# Designing a minibinder for a peroxiredoxin family protein

Target, a peroxiredoxin family protein: MAETIVICKEGTVNSYLSALIIAANSKKGGEDIAVVFVQEGLAALVDKKFRYDPGLESYAADIEKNAAEMGVPSDPLELIKMASSAGVPLYACHAWMKLLGGKPPRFDVPEGLQKLELPDFLKELSSAKKVITL

Starting binder: NQQFNTIVDLLEEFFFFLIYFIDYDDDDDDDDDDEEYEKQLDLLEKKLDILRKEAQKGDDNNEKDQEKFKRLFDDFTDEFAKVYEKVEKKYQ

Predicted complex (target, then binder):
Amino acid sequence: MAETIVICKEGTVNSYLSALIIAANSKKGGEDIAVVFVQEGLAALVDKKFRYDPGLESYAADIEKNAAEMGVPSDPLELIKMASSAGVPLYACHAWMKLLGGKPPRFDVPEGLQKLELPDFLKELSSAKKVITL
Amino acid sequence: NQQFNTIVDLLEEFFFFLIYFIDYDDDDDDDDDDEEYEKQLDLLEKKLDILRKEAQKGDDNNEKDQEKFKRLFDDFTDEFAKVYEKVEKKYQ
């Protein structure tokens, strides 16, 4: 069970960058951290279509260039692979999978994520020392 | 206070999902199950109200407040899991 839970609910490139860079670097530093994707944060991974927040759209090219210069992917799917390779547990909220795709969901758990049932999600939240929502 | 409120926001969302899943069942449900679910949902709602009140007055950085919130949270979580498992078995 992780001490820090990052809940990624926005399906924006900037949110994935923040959540997954922080989680991967924290995990490499020995932190007990996991990421759970809900709402638009899950839907965008299912659709493989991502946006920037409107206030960042004019910076998108600069963000992507500067991330590449830092050795960090800006593509959320590549960020998922990076965080997974660093050993970060990544979860898809199963309730949101049902809301988005029916019962049972018409799509699979996005690559690199594990399904997380609501009772298990509650256990993670109960055990966590920090909960961060992005 | 902010972290406690964030957690309660999530629990309210999860409570809504539980209600949604129960209502999604078709008319083949037993009447006894319906009354039991109503009692369980009422209990969960009361526990959630207590959690919200503690989240609003508690200090996220105070160890005693953290411990009290965790006890109330675990109490809610245990009951939620029982109801959720029953709903999942019936639907599956």

All structures and binding effects described here are computed predictions, not measurements.

## Helices 1 and 3

Problem: The starting binder is the running best. What do Phe14Leu and Phe17Leu in helix 1, with Asp74Lys in helix 3, do to it?

Solution: Predicted affinity holds steady, so the start stays. Both leucines keep most of their hydrophobic contacts, losing target Leu125 and Ala95 respectively. The binder's hydrogen bonds from positions 70 and 74 to target Ser126 vanish, apparently at little net cost.

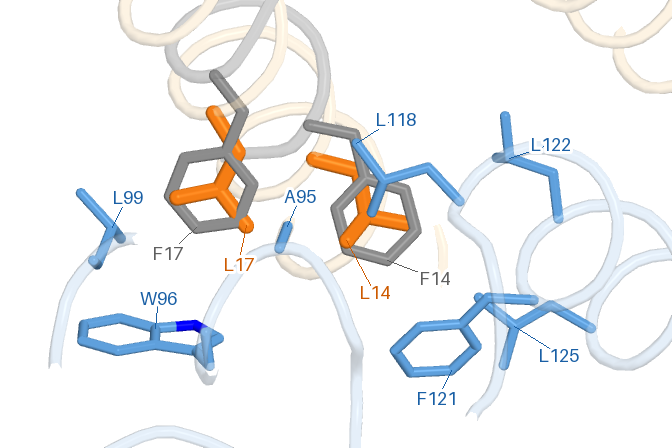
Phe14Leu and Phe17Leu near target Trp96, Leu118 and Leu122, with old side chains gray, new ones orange and target residues blue. In every panel, a dashed line is a polar contact in that particular model; the text counts only contacts that most of the models share.

## Along helix 3

Problem: What follows from Tyr91Phe, near the binder's end?

Solution: The prediction is level, and tyrosine stays. Without its hydroxyl, the ring goes from grazing target Lys103 to resting against it, a contact that seems to add little.

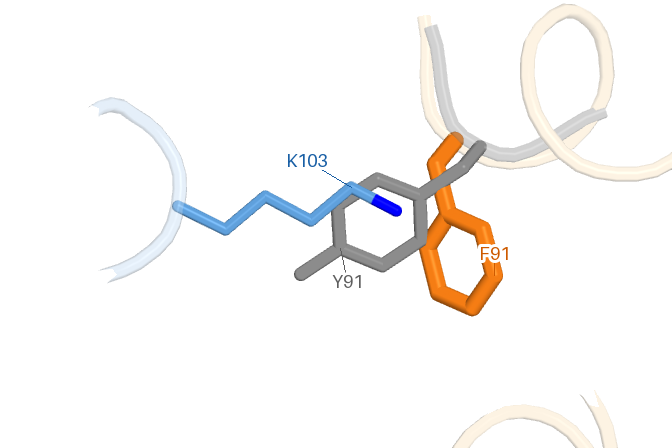
Tyr91Phe beside target Lys103.

Problem: How does the smaller side chain of Phe80Val fare?

Solution: It ties in the prediction and is not kept. Valine retains target Leu122 but no longer reaches Leu118, while binder Phe14 gains target Cys93. A ring seems optional here.

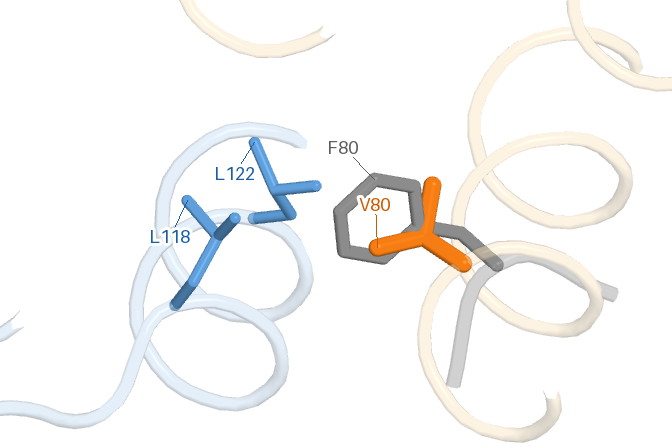
Phe80Val with target Leu118 and Leu122.

Problem: What does Asp74His do?

Solution: Predicted affinity is about the same, so aspartate remains. Aspartate hydrogen-bonds to target Ser126; histidine lies against that serine and bonds to its backbone. One polar contact replaces another, while some helix 1 packing is lost.

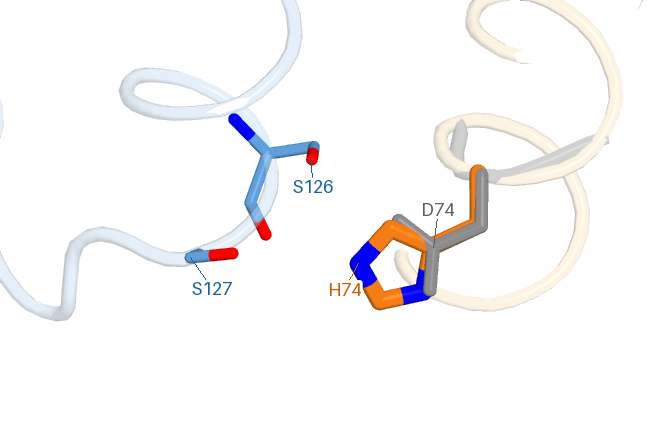
Asp74His near target Ser126 and Ser127.

Problem: What happens when Phe73Glu puts a charge in place of a ring?

Solution: The design draws level in the prediction and is set aside. Phenylalanine touches target Leu122, Leu125 and Ser126. Glutamate leaves the leucines but hydrogen-bonds to the Ser126 backbone, perhaps an even trade.

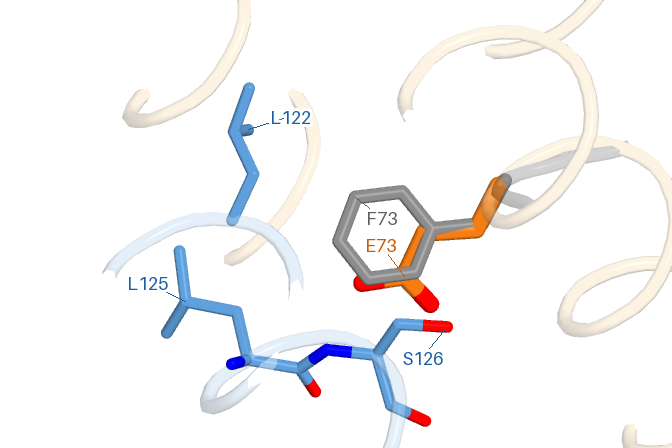
Phe73Glu with target Leu122, Leu125 and Ser126.

Problem: And the neutral amide of Phe73Gln?

Solution: This design comes out ahead in the prediction and becomes the running best. Glutamine gives up the ring's leucine packing, stays against target Ser126 and hydrogen-bonds to the backbone of Leu125. Unlike glutamate, an amide can donate to a backbone carbonyl and has no charge to bury, which may explain the difference.

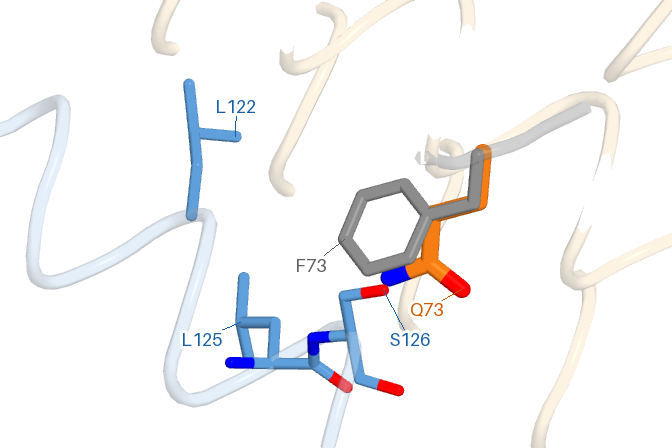
Phe73Gln with target Leu122, Leu125 and Ser126.

## Around the target's Trp96 and Glu117

Problem: With Gln73 in place, how does Glu13Tyr in helix 1 compare?

Solution: Predicted affinity falls, and glutamate stays. It hydrogen-bonds to target Gln39 and Trp96, whereas tyrosine only leans on Trp96 and Leu99. The added hydrophobic contact probably cannot repay the lost bonds.

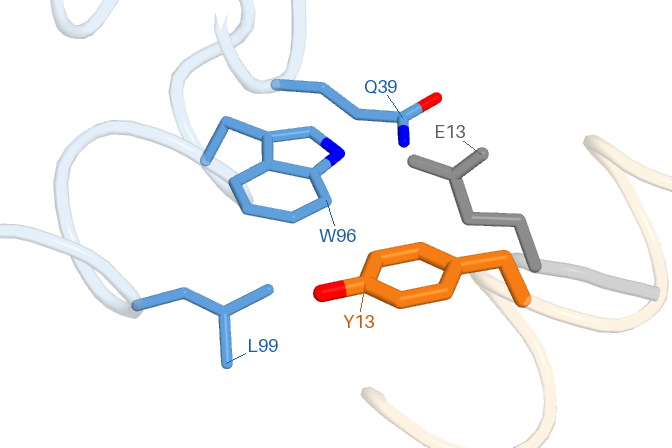
Glu13Tyr among target Gln39, Trp96 and Leu99.

Problem: What comes of removing a helix 3 charge with Glu88Gln?

Solution: The prediction hardly moves, so the running best stands. Glu88 sits near the like-charged target Glu117, which glutamine merely brushes. Any relief may be offset by binder Glu13 losing its bond to target Gln39.

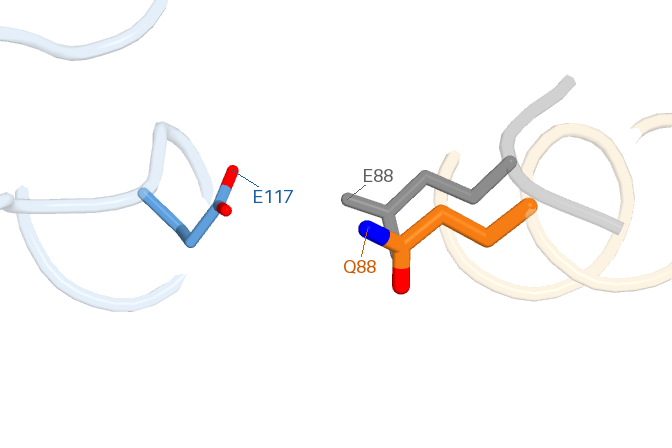
Glu88Gln beside target Glu117.

Problem: How do Phe21Val in helix 1 and Tyr84Lys and Tyr91Glu in helix 3 work together?

Solution: The design comes out far behind in the prediction and is dropped. Val21 loses the ring's contacts with target Ala95 and Lys98. Lys84 keeps target Pro119 but loses Leu118 and the hydrogen bond to Glu117. Glu91 gains a salt bridge to target Lys103. Lost aromatic packing is a plausible cause, though no single replacement can be blamed.

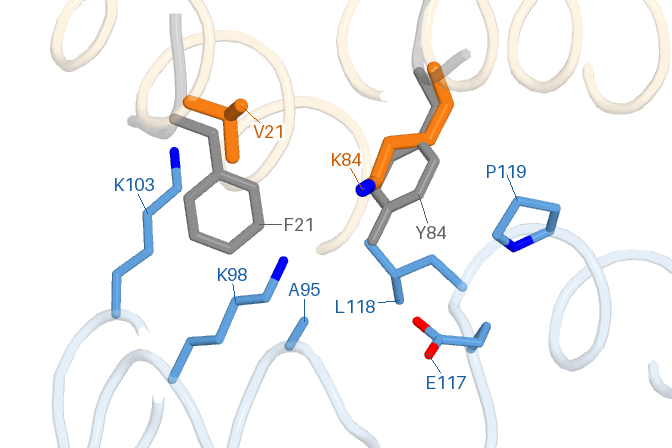
Tyr84Lys and Phe21Val near target Ala95, Lys98, Glu117, Leu118 and Pro119.

## The middle of helix 1

Problem: What happens when Phe14Ala trims a ring to a methyl group?

Solution: Predicted affinity rises, making this the running best. Alanine still touches target Leu118 and Leu122 but loses Phe121 and Leu125. The contacts alone do not explain the gain; perhaps the ring crowds the interface and alanine lets the helix settle.

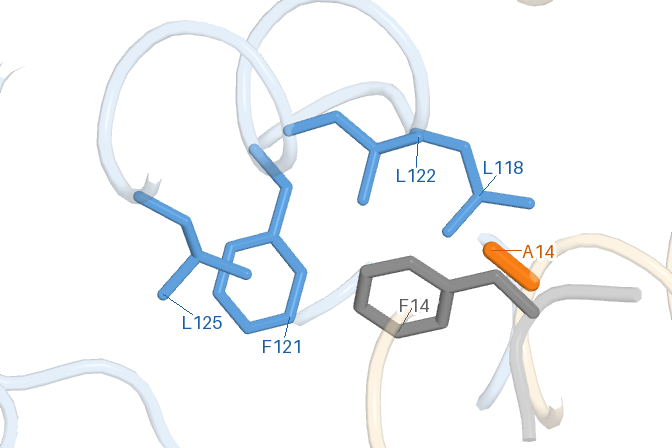
Phe14Ala facing target Leu118, Phe121, Leu122 and Leu125.

## The binder's periphery

Problem: On the Ala14 design, what does Ile22Tyr in helix 1 change?

Solution: Little changes in the prediction, and it is not kept. Neither side chain has a lasting target contact. A salt bridge appears between binder Asp25 and target Lys103, without evident benefit.

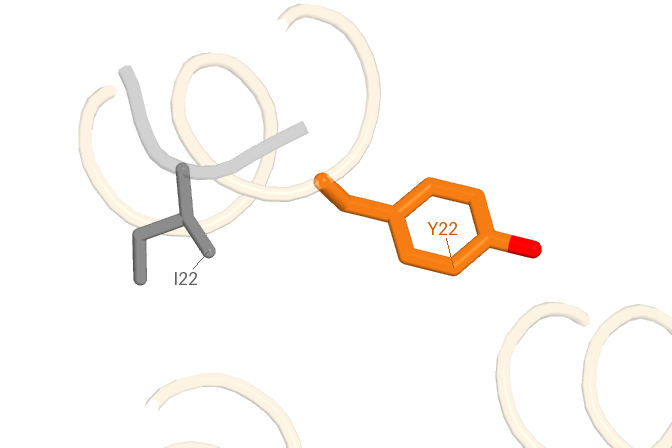
Ile22Tyr, with the old binder laid onto the new pose and no target residue close enough to draw.

Problem: What about Leu43Ile in helix 2?

Solution: Predicted affinity is essentially unchanged, so leucine stays. These similar hydrophobic side chains both sit clear of the target.

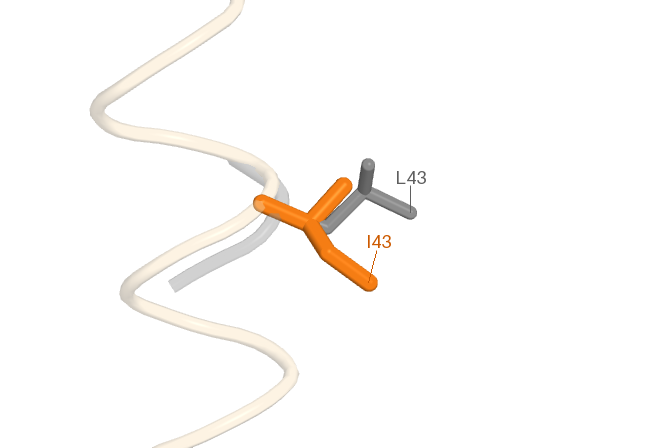
Leu43Ile, with no target residue near enough to draw.

## Both contact helices

Problem: What results from Ile7Phe in helix 1 with Ala81Tyr and Tyr84Ile in helix 3?

Solution: The design falls far behind in the prediction and is discarded. Beforehand, binder Ile7 rests on target Val131, Ala81 skims target Pro119, and Tyr84 engages target Glu117, Leu118 and Pro119. Afterwards the binder cannot be placed reliably, so new contacts are unknown. Added bulk or the loss of Tyr84 could be responsible.

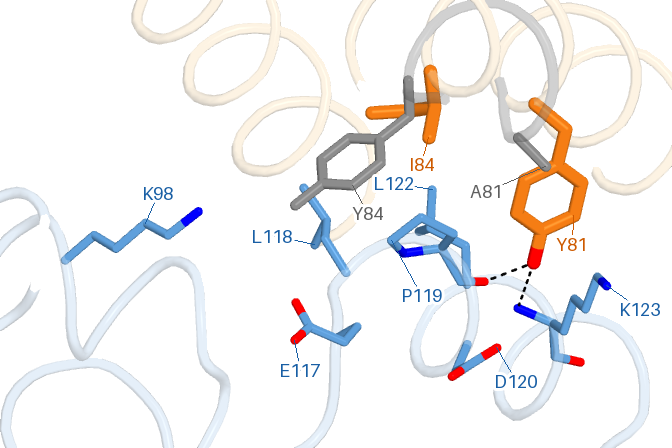
Tyr84Ile and Ala81Tyr near target Glu117, Leu118, Pro119 and Leu122.

Problem: How does Tyr91Ile, late in helix 3, fare?

Solution: It is another predicted tie, and tyrosine remains. Its faint contact with target Lys103 disappears, suggesting again that this position contributes little.

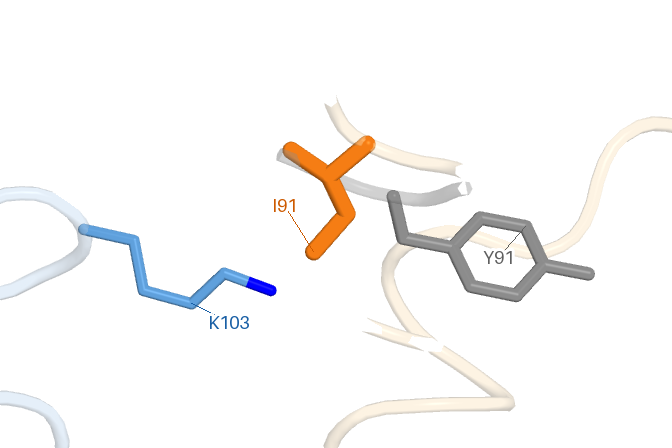
Tyr91Ile near target Lys103.

Problem: What does the larger ring of Phe17Trp do in helix 1?

Solution: Predicted affinity falls, so it is rejected. Phenylalanine nestles among target Ala95, Trp96, Leu99 and Leu118. Tryptophan keeps only Ala95 and Leu99, and binder Glu13 stops packing against target Trp96. The indole is probably too large for this site.

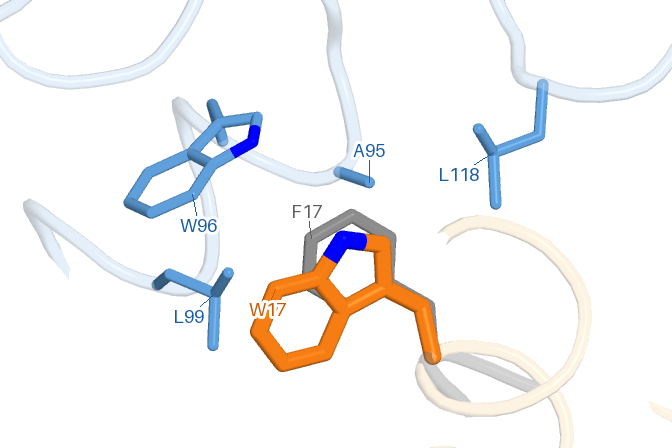
Phe17Trp among target Ala95, Trp96, Leu99 and Leu118.

Problem: What is the joint effect of Leu11Met and Phe21Arg in helix 1 and Tyr84Phe in helix 3?

Solution: The design finishes level in the prediction and is not adopted. Met11 loosens contact with target Leu122, and Arg21 trades ring packing for like-charge proximity to target Lys98 and Lys103. Phe84 loses the bond to target Glu117 but still covers Leu118 and Pro119. New contacts, from binder Asp25 to target Lys103 and binder Phe76 to target Leu122, may compensate.

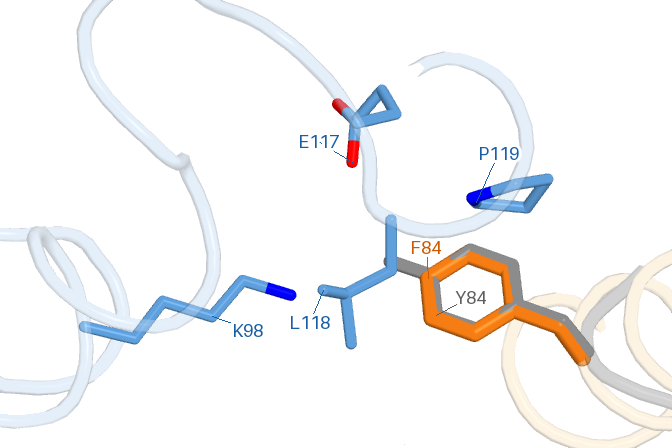
Tyr84Phe with target Lys98, Glu117, Leu118 and Pro119.

Problem: What do Phe17Ile in helix 1, Asp28Glu in a loop and Val83Ala in helix 3 do together?

Solution: The design comes out ahead in the prediction and becomes the running best. Ile17 keeps target Trp96, Leu99 and Leu118 while releasing Ala95, and binder Gln3 and Ile7 lose contacts with target Lys129 and Val131. Positions 28 and 83 make no stable target contact before or after. A better fit at 17 is plausible, but its share is not isolated.

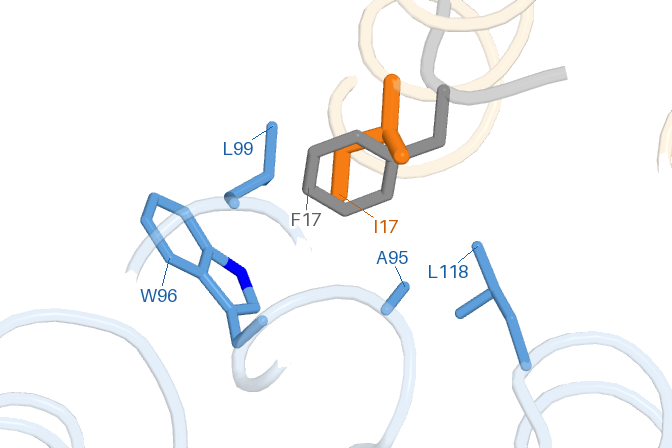
Phe17Ile among target Ala95, Trp96, Leu99 and Leu118.

Problem: From there, what follows from Glu12Tyr, Ala14Phe and Phe16Tyr, all in helix 1?

Solution: Predicted affinity falls, and the running best stands. Positions 12 and 16 stay off the target. Phe14 regains target Phe121 and Leu125, but binder Ile17 loses target Leu118. This fits crowding at 14, though the other replacements may contribute.

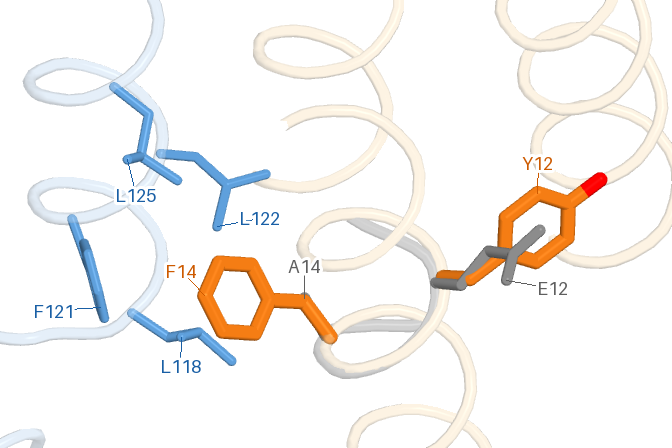
Ala14Phe and Glu12Tyr, with target Leu118, Phe121, Leu122 and Leu125.

## What the target wants

The overall best carries Phe14Ala, Phe17Ile, Asp28Glu, Phe73Gln and Val83Ala. It comes out far ahead of the start in the prediction, with a confidently modelled interface.

Final binder: NQQFNTIVDLLEEAFFILIYFIDYDDDEDDDDDDEEYEKQLDLLEKKLDILRKEAQKGDDNNEKDQEKFKRLQDDFTDEFAKAYEKVEKKYQ

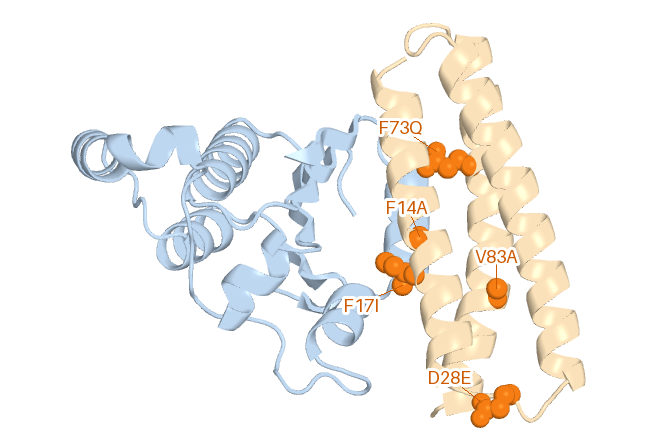
The final complex, with the target pale blue, the binder pale orange and side chains that differ from the start as orange spheres.

The predictions favor hydrophobic side chains of modest size against the target's Trp96, Leu99, Leu118, Leu122 and Leu125. Binder Leu10, Leu11, Ala14, Ile17 and Phe80 cover this surface. Position 14 does best small, and the best design has isoleucine at 17, where tryptophan lowers predicted affinity.

Around that core, they favor specific polar partners: binder Glu13 for target Gln39 and Trp96, and a neutral glutamine at 73 for the target's Leu125 backbone. An aromatic ring at 84, over target Leu118 and Pro119, looks worth keeping, since both designs without one fall far behind, although each carries other replacements.

Positions 22, 43, 74, 88 and 91 tolerate the replacements tried singly there. The predictions argue against large rings at 13 and 14, and against assuming that more contacts mean a better design.